# Fitting a minibinder to a bacterial anti-sigma factor antagonist

The binder covers a mostly helical surface of a bacterial anti-sigma factor antagonist, where leucines and an isoleucine lie alongside arginine, lysine and histidine side chains.

Target: MDFESTSERILVLGIKELTSANAAAVKDDVRRCIRPGHRALDIDMSDVRILDSSGLGTLIALHKVMCQQNGLVRIMNPTPIVEQVLELTRLHRLLEITRQ

Starting binder, 78 residues: SREFERLFRRLIREGSVDEFFLRLLREDREEFERMLREYLKYVFPGFDEEMIEFLRKEYVKEFAREVEEEEEEEEESQ

This is the structural model for those sequences.
Amino acid sequence: MDFESTSERILVLGIKELTSANAAAVKDDVRRCIRPGHRALDIDMSDVRILDSSGLGTLIALHKVMCQQNGLVRIMNPTPIVEQVLELTRLHRLLEITRQ
Amino acid sequence: SREFERLFRRLIREGSVDEFFLRLLREDREEFERMLREYLKYVFPGFDEEMIEFLRKEYVKEFAREVEEEEEEEEESQ
């Protein structure tokens, strides 16, 4: 998992899964990189094939952090399965979905 | 086993979840709140009450915004 950061944006790259196996670690690692000036947390999910309830909990926790500083979370390039899960849970209404 | 599960599966299959909750919000706020909480428990099994309550508040804001947009469109078309 890698990070690219500007004064306003943080980009998370290289996530292969987001499940009970790693969701808490991903949450903690990303939280440590968020600065008060960040308004966008972008998460590249192009390689994520499995997203379970632990992974959803991580996304929601990060959404809460960004809301507290008037920012947002953007999900980049979700796979069809991930997109379906976000739609079923209505997280697609709380998180921004983007595609390149 | 639970009648809510069958309803929610049907709403998801038909793509009518938003329509269902928007209608409830306009017609019966108490039922809207109850059904929204049950829906969130259904789609987020195993989440604790604090997380469900956070999500409920977020979704209430989103649904309220959608109702306001629909009311503005109706007024403009009259």

One target stretch, S53 to K64, meets the binder's helix 4 and the loop before it. Another, L88 to L94, draws contacts from all four binder helices. All structures here are predictions, and each verdict on binding is computed from them rather than measured. Every mutant is compared with its parent, the best design so far.

## The loop and helix 4

Once F47I is made, the predicted interaction with the target is undermined. The binder's loop residue F47 lies against target S53, L56, G57 and I60. A shorter, branched isoleucine may cover that patch poorly, but the mutant cannot be placed reliably enough to tell.

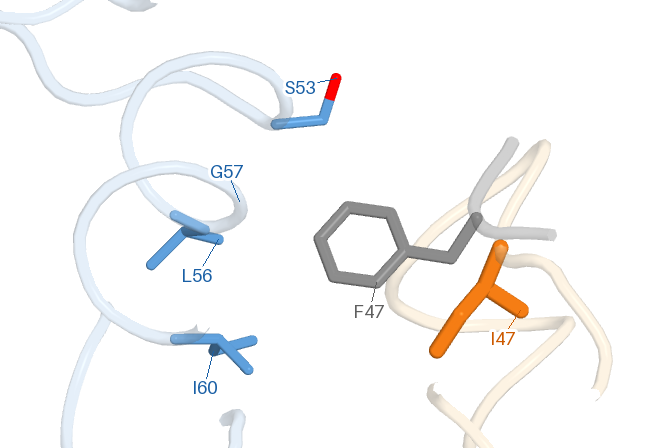
F47I laid onto the parent's pose, with the old side chain gray, the new one orange and target S53, L56, G57 and I60 blue. In every panel, a dashed line is a polar contact in that particular model; the text counts only contacts that most of the models share.

The F63Y variant is predicted to bind the target better. This helix 4 ring moves from target R90 to R93, while binder V17 and Y39 pick up R90. The new packing may outweigh the salt bridges lost from binder E50 to target K64 and binder E66 to target R90. F63Y carries forward.

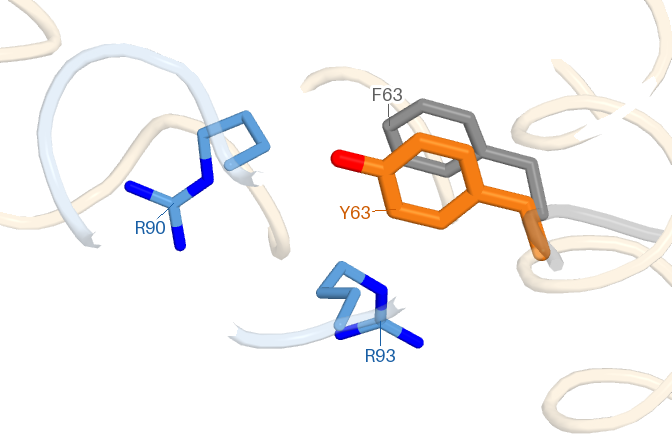
F63Y beside target R90 and R93.

If we introduce F47I into this new parent, we see far looser modelled binding. The same ring is removed from the patch around target G57, and again no dependable pose emerges.

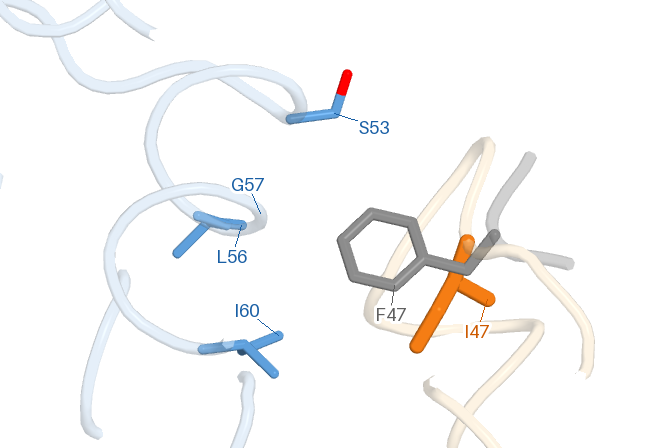
F47I with target S53, L56, G57 and I60.

Swap in F44H, L55K and Y59K, and the design ends up a far weaker predicted binder. In the parent, loop residue F44 touches target L56, I60, T89 and L91. On helix 4, L55 meets target I60, and Y59 hydrogen-bonds to the target backbone from T89 to L91. The mutant's placement is uncertain. Polar and positive groups probably suit this greasy, arginine-bordered patch badly, though no single edit can be blamed.

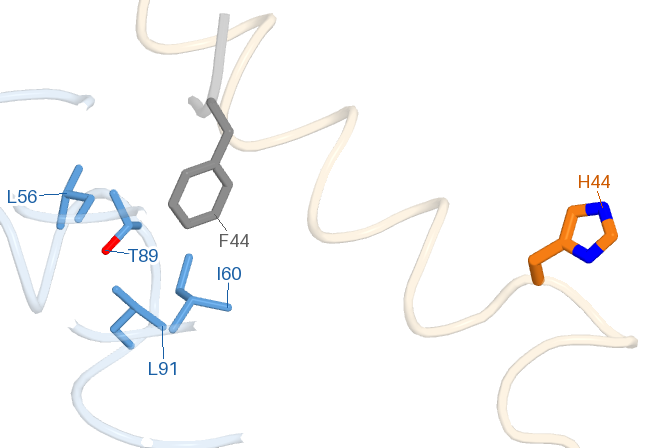
F44H laid onto the parent's pose, near target L56, I60, T89 and L91.

## Around the target's arginines, and across to I60

For the modelled complex, E62S is a strongly affinity-enhancing change. The helix 4 glutamate only rests against target R93, whereas serine hydrogen-bonds to it, with a backbone bond as well. Binder Y59 also gains target L91. The small side chain plausibly allows a closer fit, and E62S joins the parent.

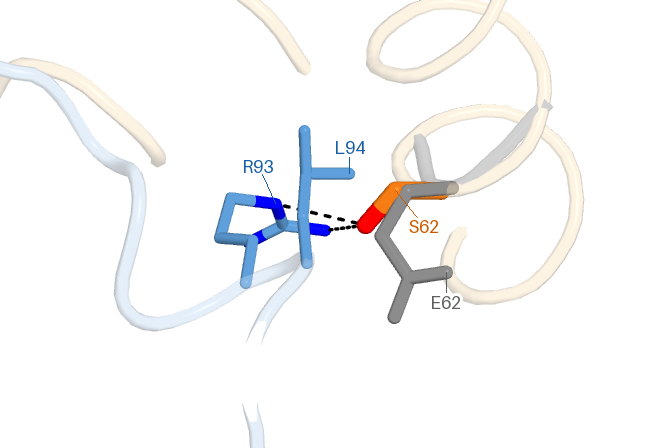
E62S with target R93 and L94.

Once E66I is made, the computed interaction is badly undermined. E66, a turn further along helix 4, forms a salt bridge with target R93, which isoleucine merely grazes. Binder S62 and Y63 lose their hold on R93 too, suggesting that the glutamate positions the arginine for its neighbours.

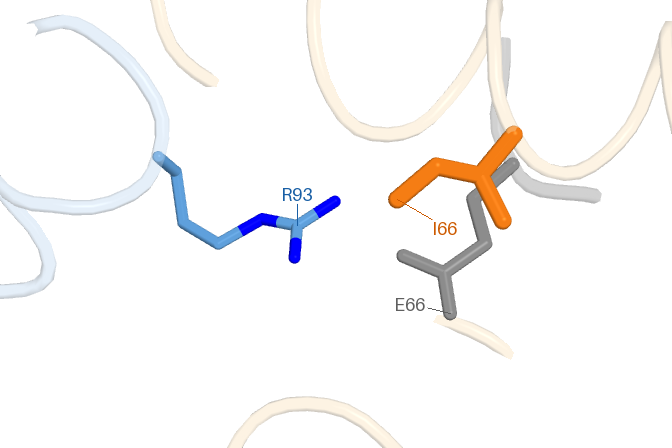
E66I beside target R93.

The variant with F47L, E50A and F54S is expected to bind far worse. L47 keeps only target S53. S54 hydrogen-bonds to target K64 but gives up the ring's packing on I60, H63 and K64. Binder E50 has little contact to lose, so shrinking the aromatics is the likelier cause, although the edits are not separated.

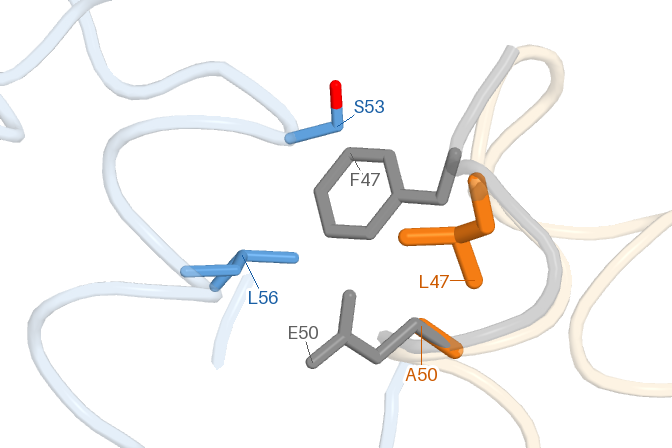
F47L and E50A near target S53 and L56, with the parent laid onto the new pose.

If we introduce V17E, the prediction is looser binding. This helix 2 position still touches target R90 and even adds a salt bridge. However, binder V43, F44 and Y59 lose target L88, L56 and L91, respectively. The charge pair apparently does not repay that hydrophobic packing.

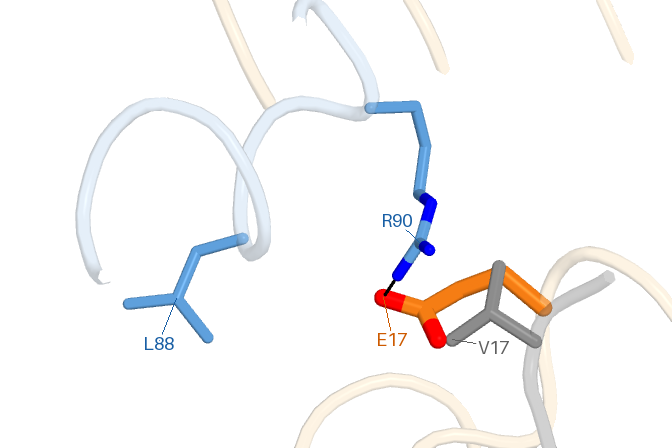
V17E with target L88 and R90.

Swap in S62Q and the binder comes out much weaker in the prediction. Glutamine only brushes target R93 and L94, and serine's hydrogen bonds disappear. Being polar is evidently not enough, and a side chain as long as the original glutamate probably fits poorly.

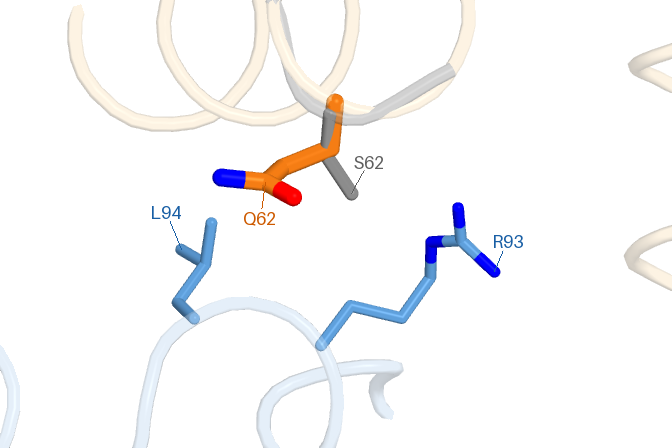
S62Q next to target R93 and L94.

## The middle of helix 4 and its neighbours

In the complex, F54Y, Y59L and E72R together are predicted to enhance affinity. Y54 keeps the ring's packing and adds a hydrogen bond to target H63, while binder E58 loses its own. L59 gives up tyrosine's bonds to the target backbone but lies against R90, R93 and L94. Binder position 72 makes no lasting contact either way. Elsewhere, binder D18 gains a hydrogen bond to target H92. This mutant cannot apportion the credit, and all three edits carry forward.

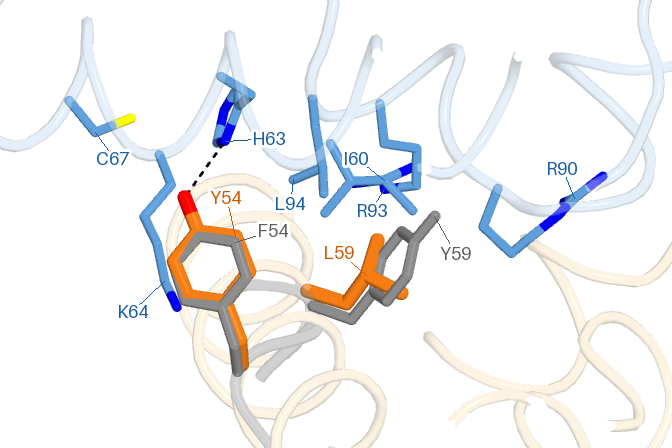
Y59L and F54Y with target I60, H63, K64, C67, R90, R93 and L94.

Once F44M is made, the modelled interaction is about as strong as the parent's. Methionine keeps only target T89, but binder F47 regains target L56 and binder M51 reaches target G57. Neighbours may be compensating. The parent keeps F44.

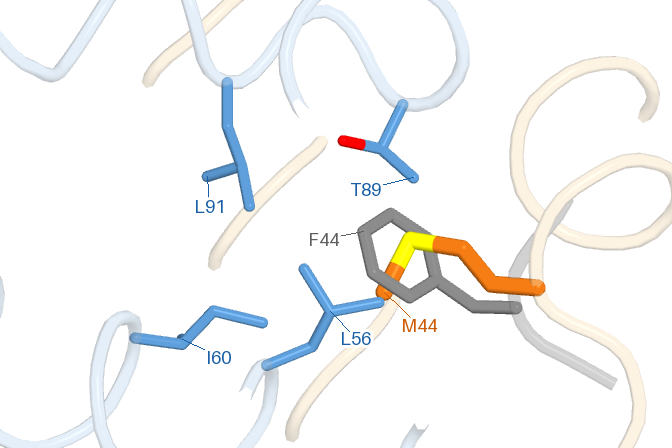
F44M among target L56, I60, T89 and L91.

The Y54T variant is computed to bind the target worse. Threonine still touches target I60 and K64 but loses both the packing and the hydrogen bond at H63. It seems too short to span the surface that a ring covers.

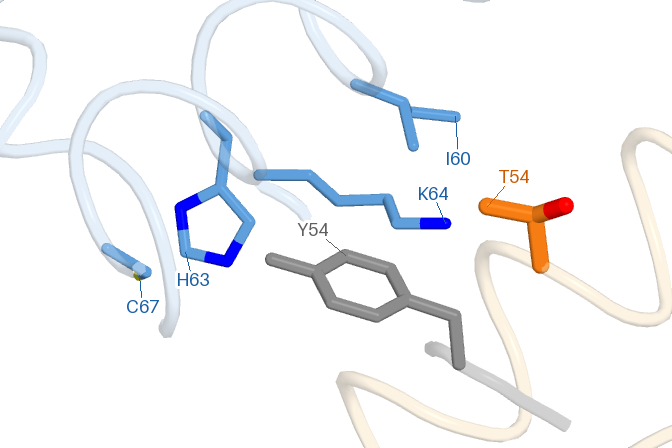
Y54T facing target I60, H63, K64 and C67.

If we introduce M35I, F47M and E58M, we can expect looser binding. Position 35, in binder helix 3, has no stable target contact before or after. M47 trades target S53 and G57 for I60, M58 keeps glutamate's contacts with target H63 and L94, and binder V43 loses target T89. Removing the F47 ring fits the earlier losses, but the other edits may contribute.

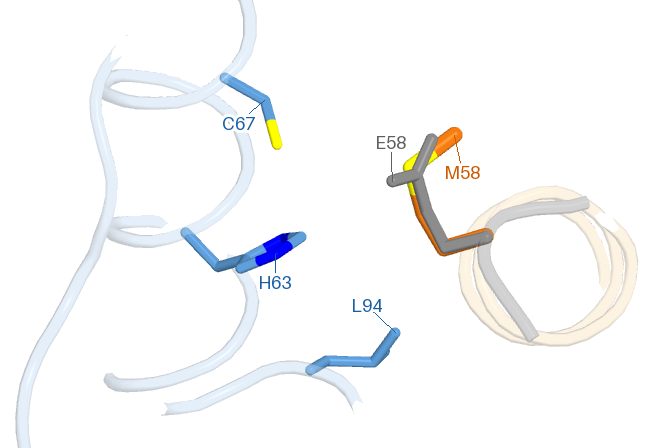
E58M with target H63, C67 and L94.

## From target L88 to R93, and over to H63

Swap in S62D and we get a weaker predicted binder. Aspartate forms a salt bridge with target R93 in place of serine's hydrogen bonds, and binder D18 loses target H92. Serine's bonding geometry appears to matter more here than complementary charge.

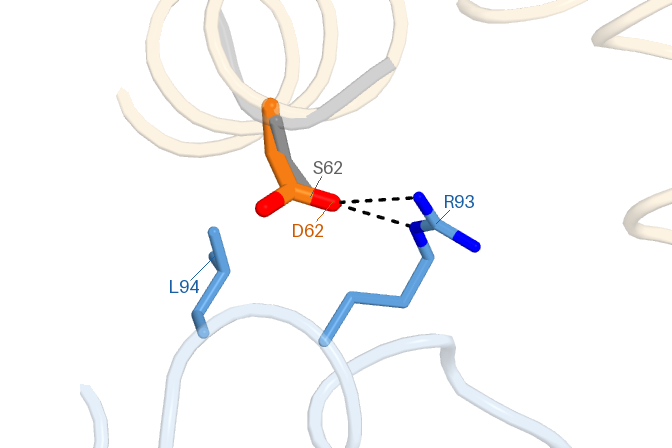
S62D beside target R93 and L94.

For the bound design, V43R is computed to be an affinity-reducing change. This helix 3 position keeps its packing on target L88 and T89 and adds a hydrogen bond to the L88 backbone, but binder I12 loses L88. Arginine's bulk, or its charge near target R90, may be the cost.

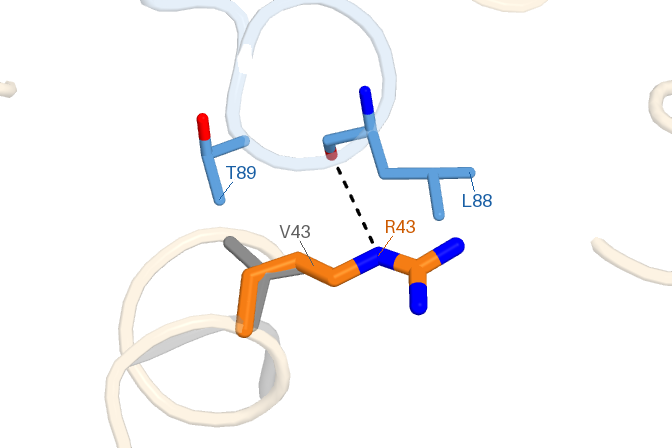
V43R against target L88 and T89.

Once D18T, Y54F and E58K are made, the predicted interaction is severely weakened. On helix 2, T18 loses aspartate's salt bridges to target R90 and R93 and its bond to H92. F54 retains packing on target H63 and K64, and K58 touches only target L94. Removing two acids and adding a lysine opposite a basic surface is a plausible explanation.

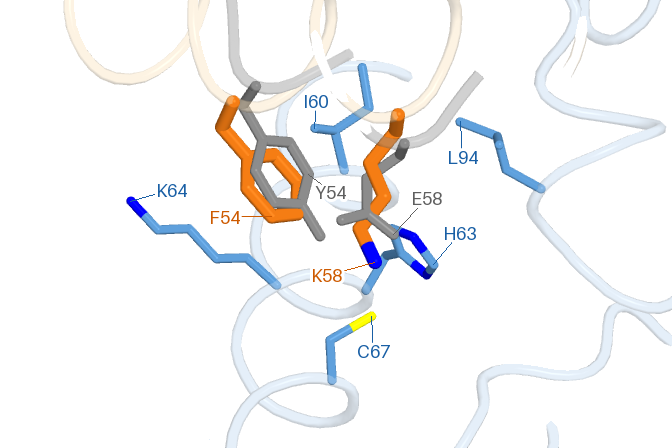
Y54F and E58K with target I60, H63, K64, C67 and L94.

The variant with D18P, V43L and E58F binds far worse in the model. P18 scarcely reaches target R90, L43 leaves target L88 and T89, and F58 lies on target R93 and L94 instead of H63 and L94. The D18 salt bridges vanish again, and proline may also disturb helix 2, but each edit's share is unknown.

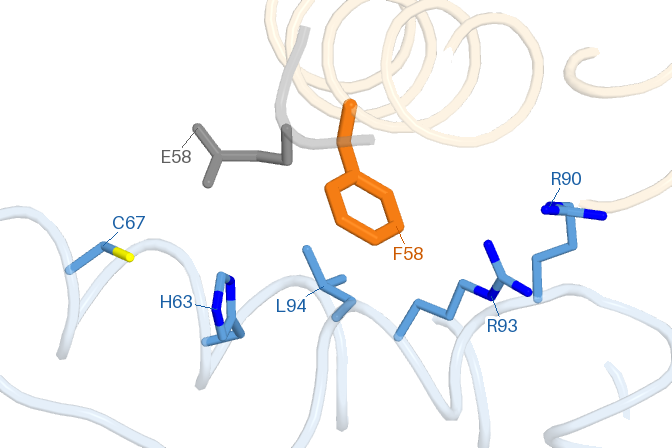
E58F with target H63, C67, R90, R93 and L94.

If we introduce Y54F alone, predicted binding holds about steady, and the parent keeps Y54. The ring still covers target I60, H63 and K64, while binder E58 takes over the hydrogen bond to H63. The hydroxyl therefore looks dispensable. That points to Y59L or E72R for the earlier gain, and of those only position 59 touches the target.

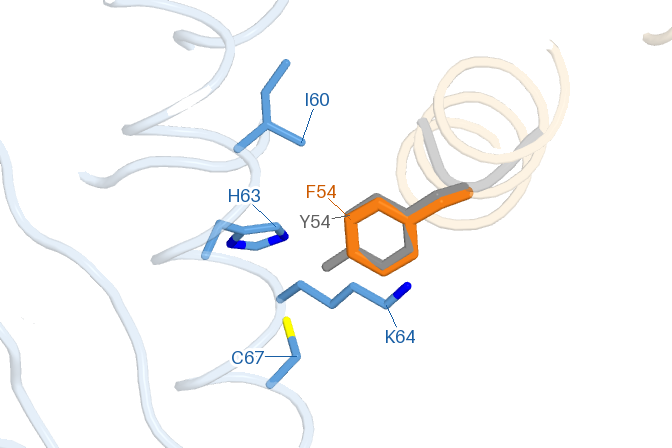
Y54F facing target I60, H63, K64 and C67.

## The whole interface

The best design carries F54Y, Y59L, E62S, F63Y and E72R. Its interface is confidently modelled, and it is predicted to bind far better than the start.

Final binder: SREFERLFRRLIREGSVDEFFLRLLREDREEFERMLREYLKYVFPGFDEEMIEYLRKELVKSYAREVEEEEREEEESQ

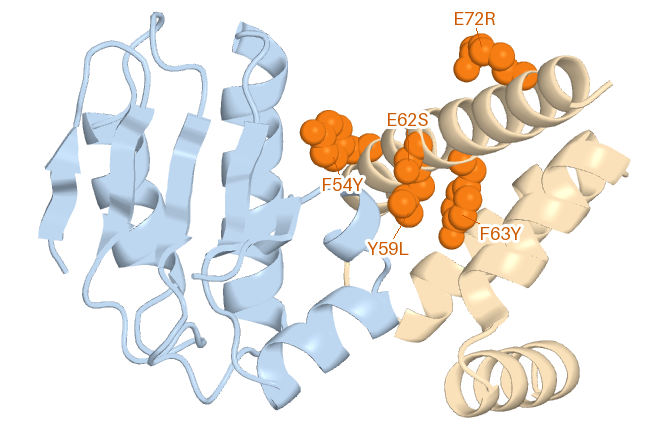
The final complex, with the target pale blue, the binder pale orange and side chains that differ from the start as orange spheres.

Along the target's S53 to K64 stretch, the predictions favor broad hydrophobic cover: phenylalanine at binder position 47, phenylalanine or tyrosine at 54, and phenylalanine or methionine at 44, with binder M51 and L55 resting on target I60.

Around target R90 and R93, they favor a small hydrogen-bonding serine at binder position 62, tyrosine at 63 and glutamate at 66. Aspartate at 18 and leucine at 59 belong to the preferred arrangement too, though the evidence for them comes from combined edits.

They disfavor replacing the binder's rings at 47 and 54 with smaller side chains, putting anything longer than serine at 62, and removing the acids paired with the target's arginines. They also prefer valine to the charged replacements tried at binder positions 17 and 43, where a new polar bond comes with lost packing elsewhere.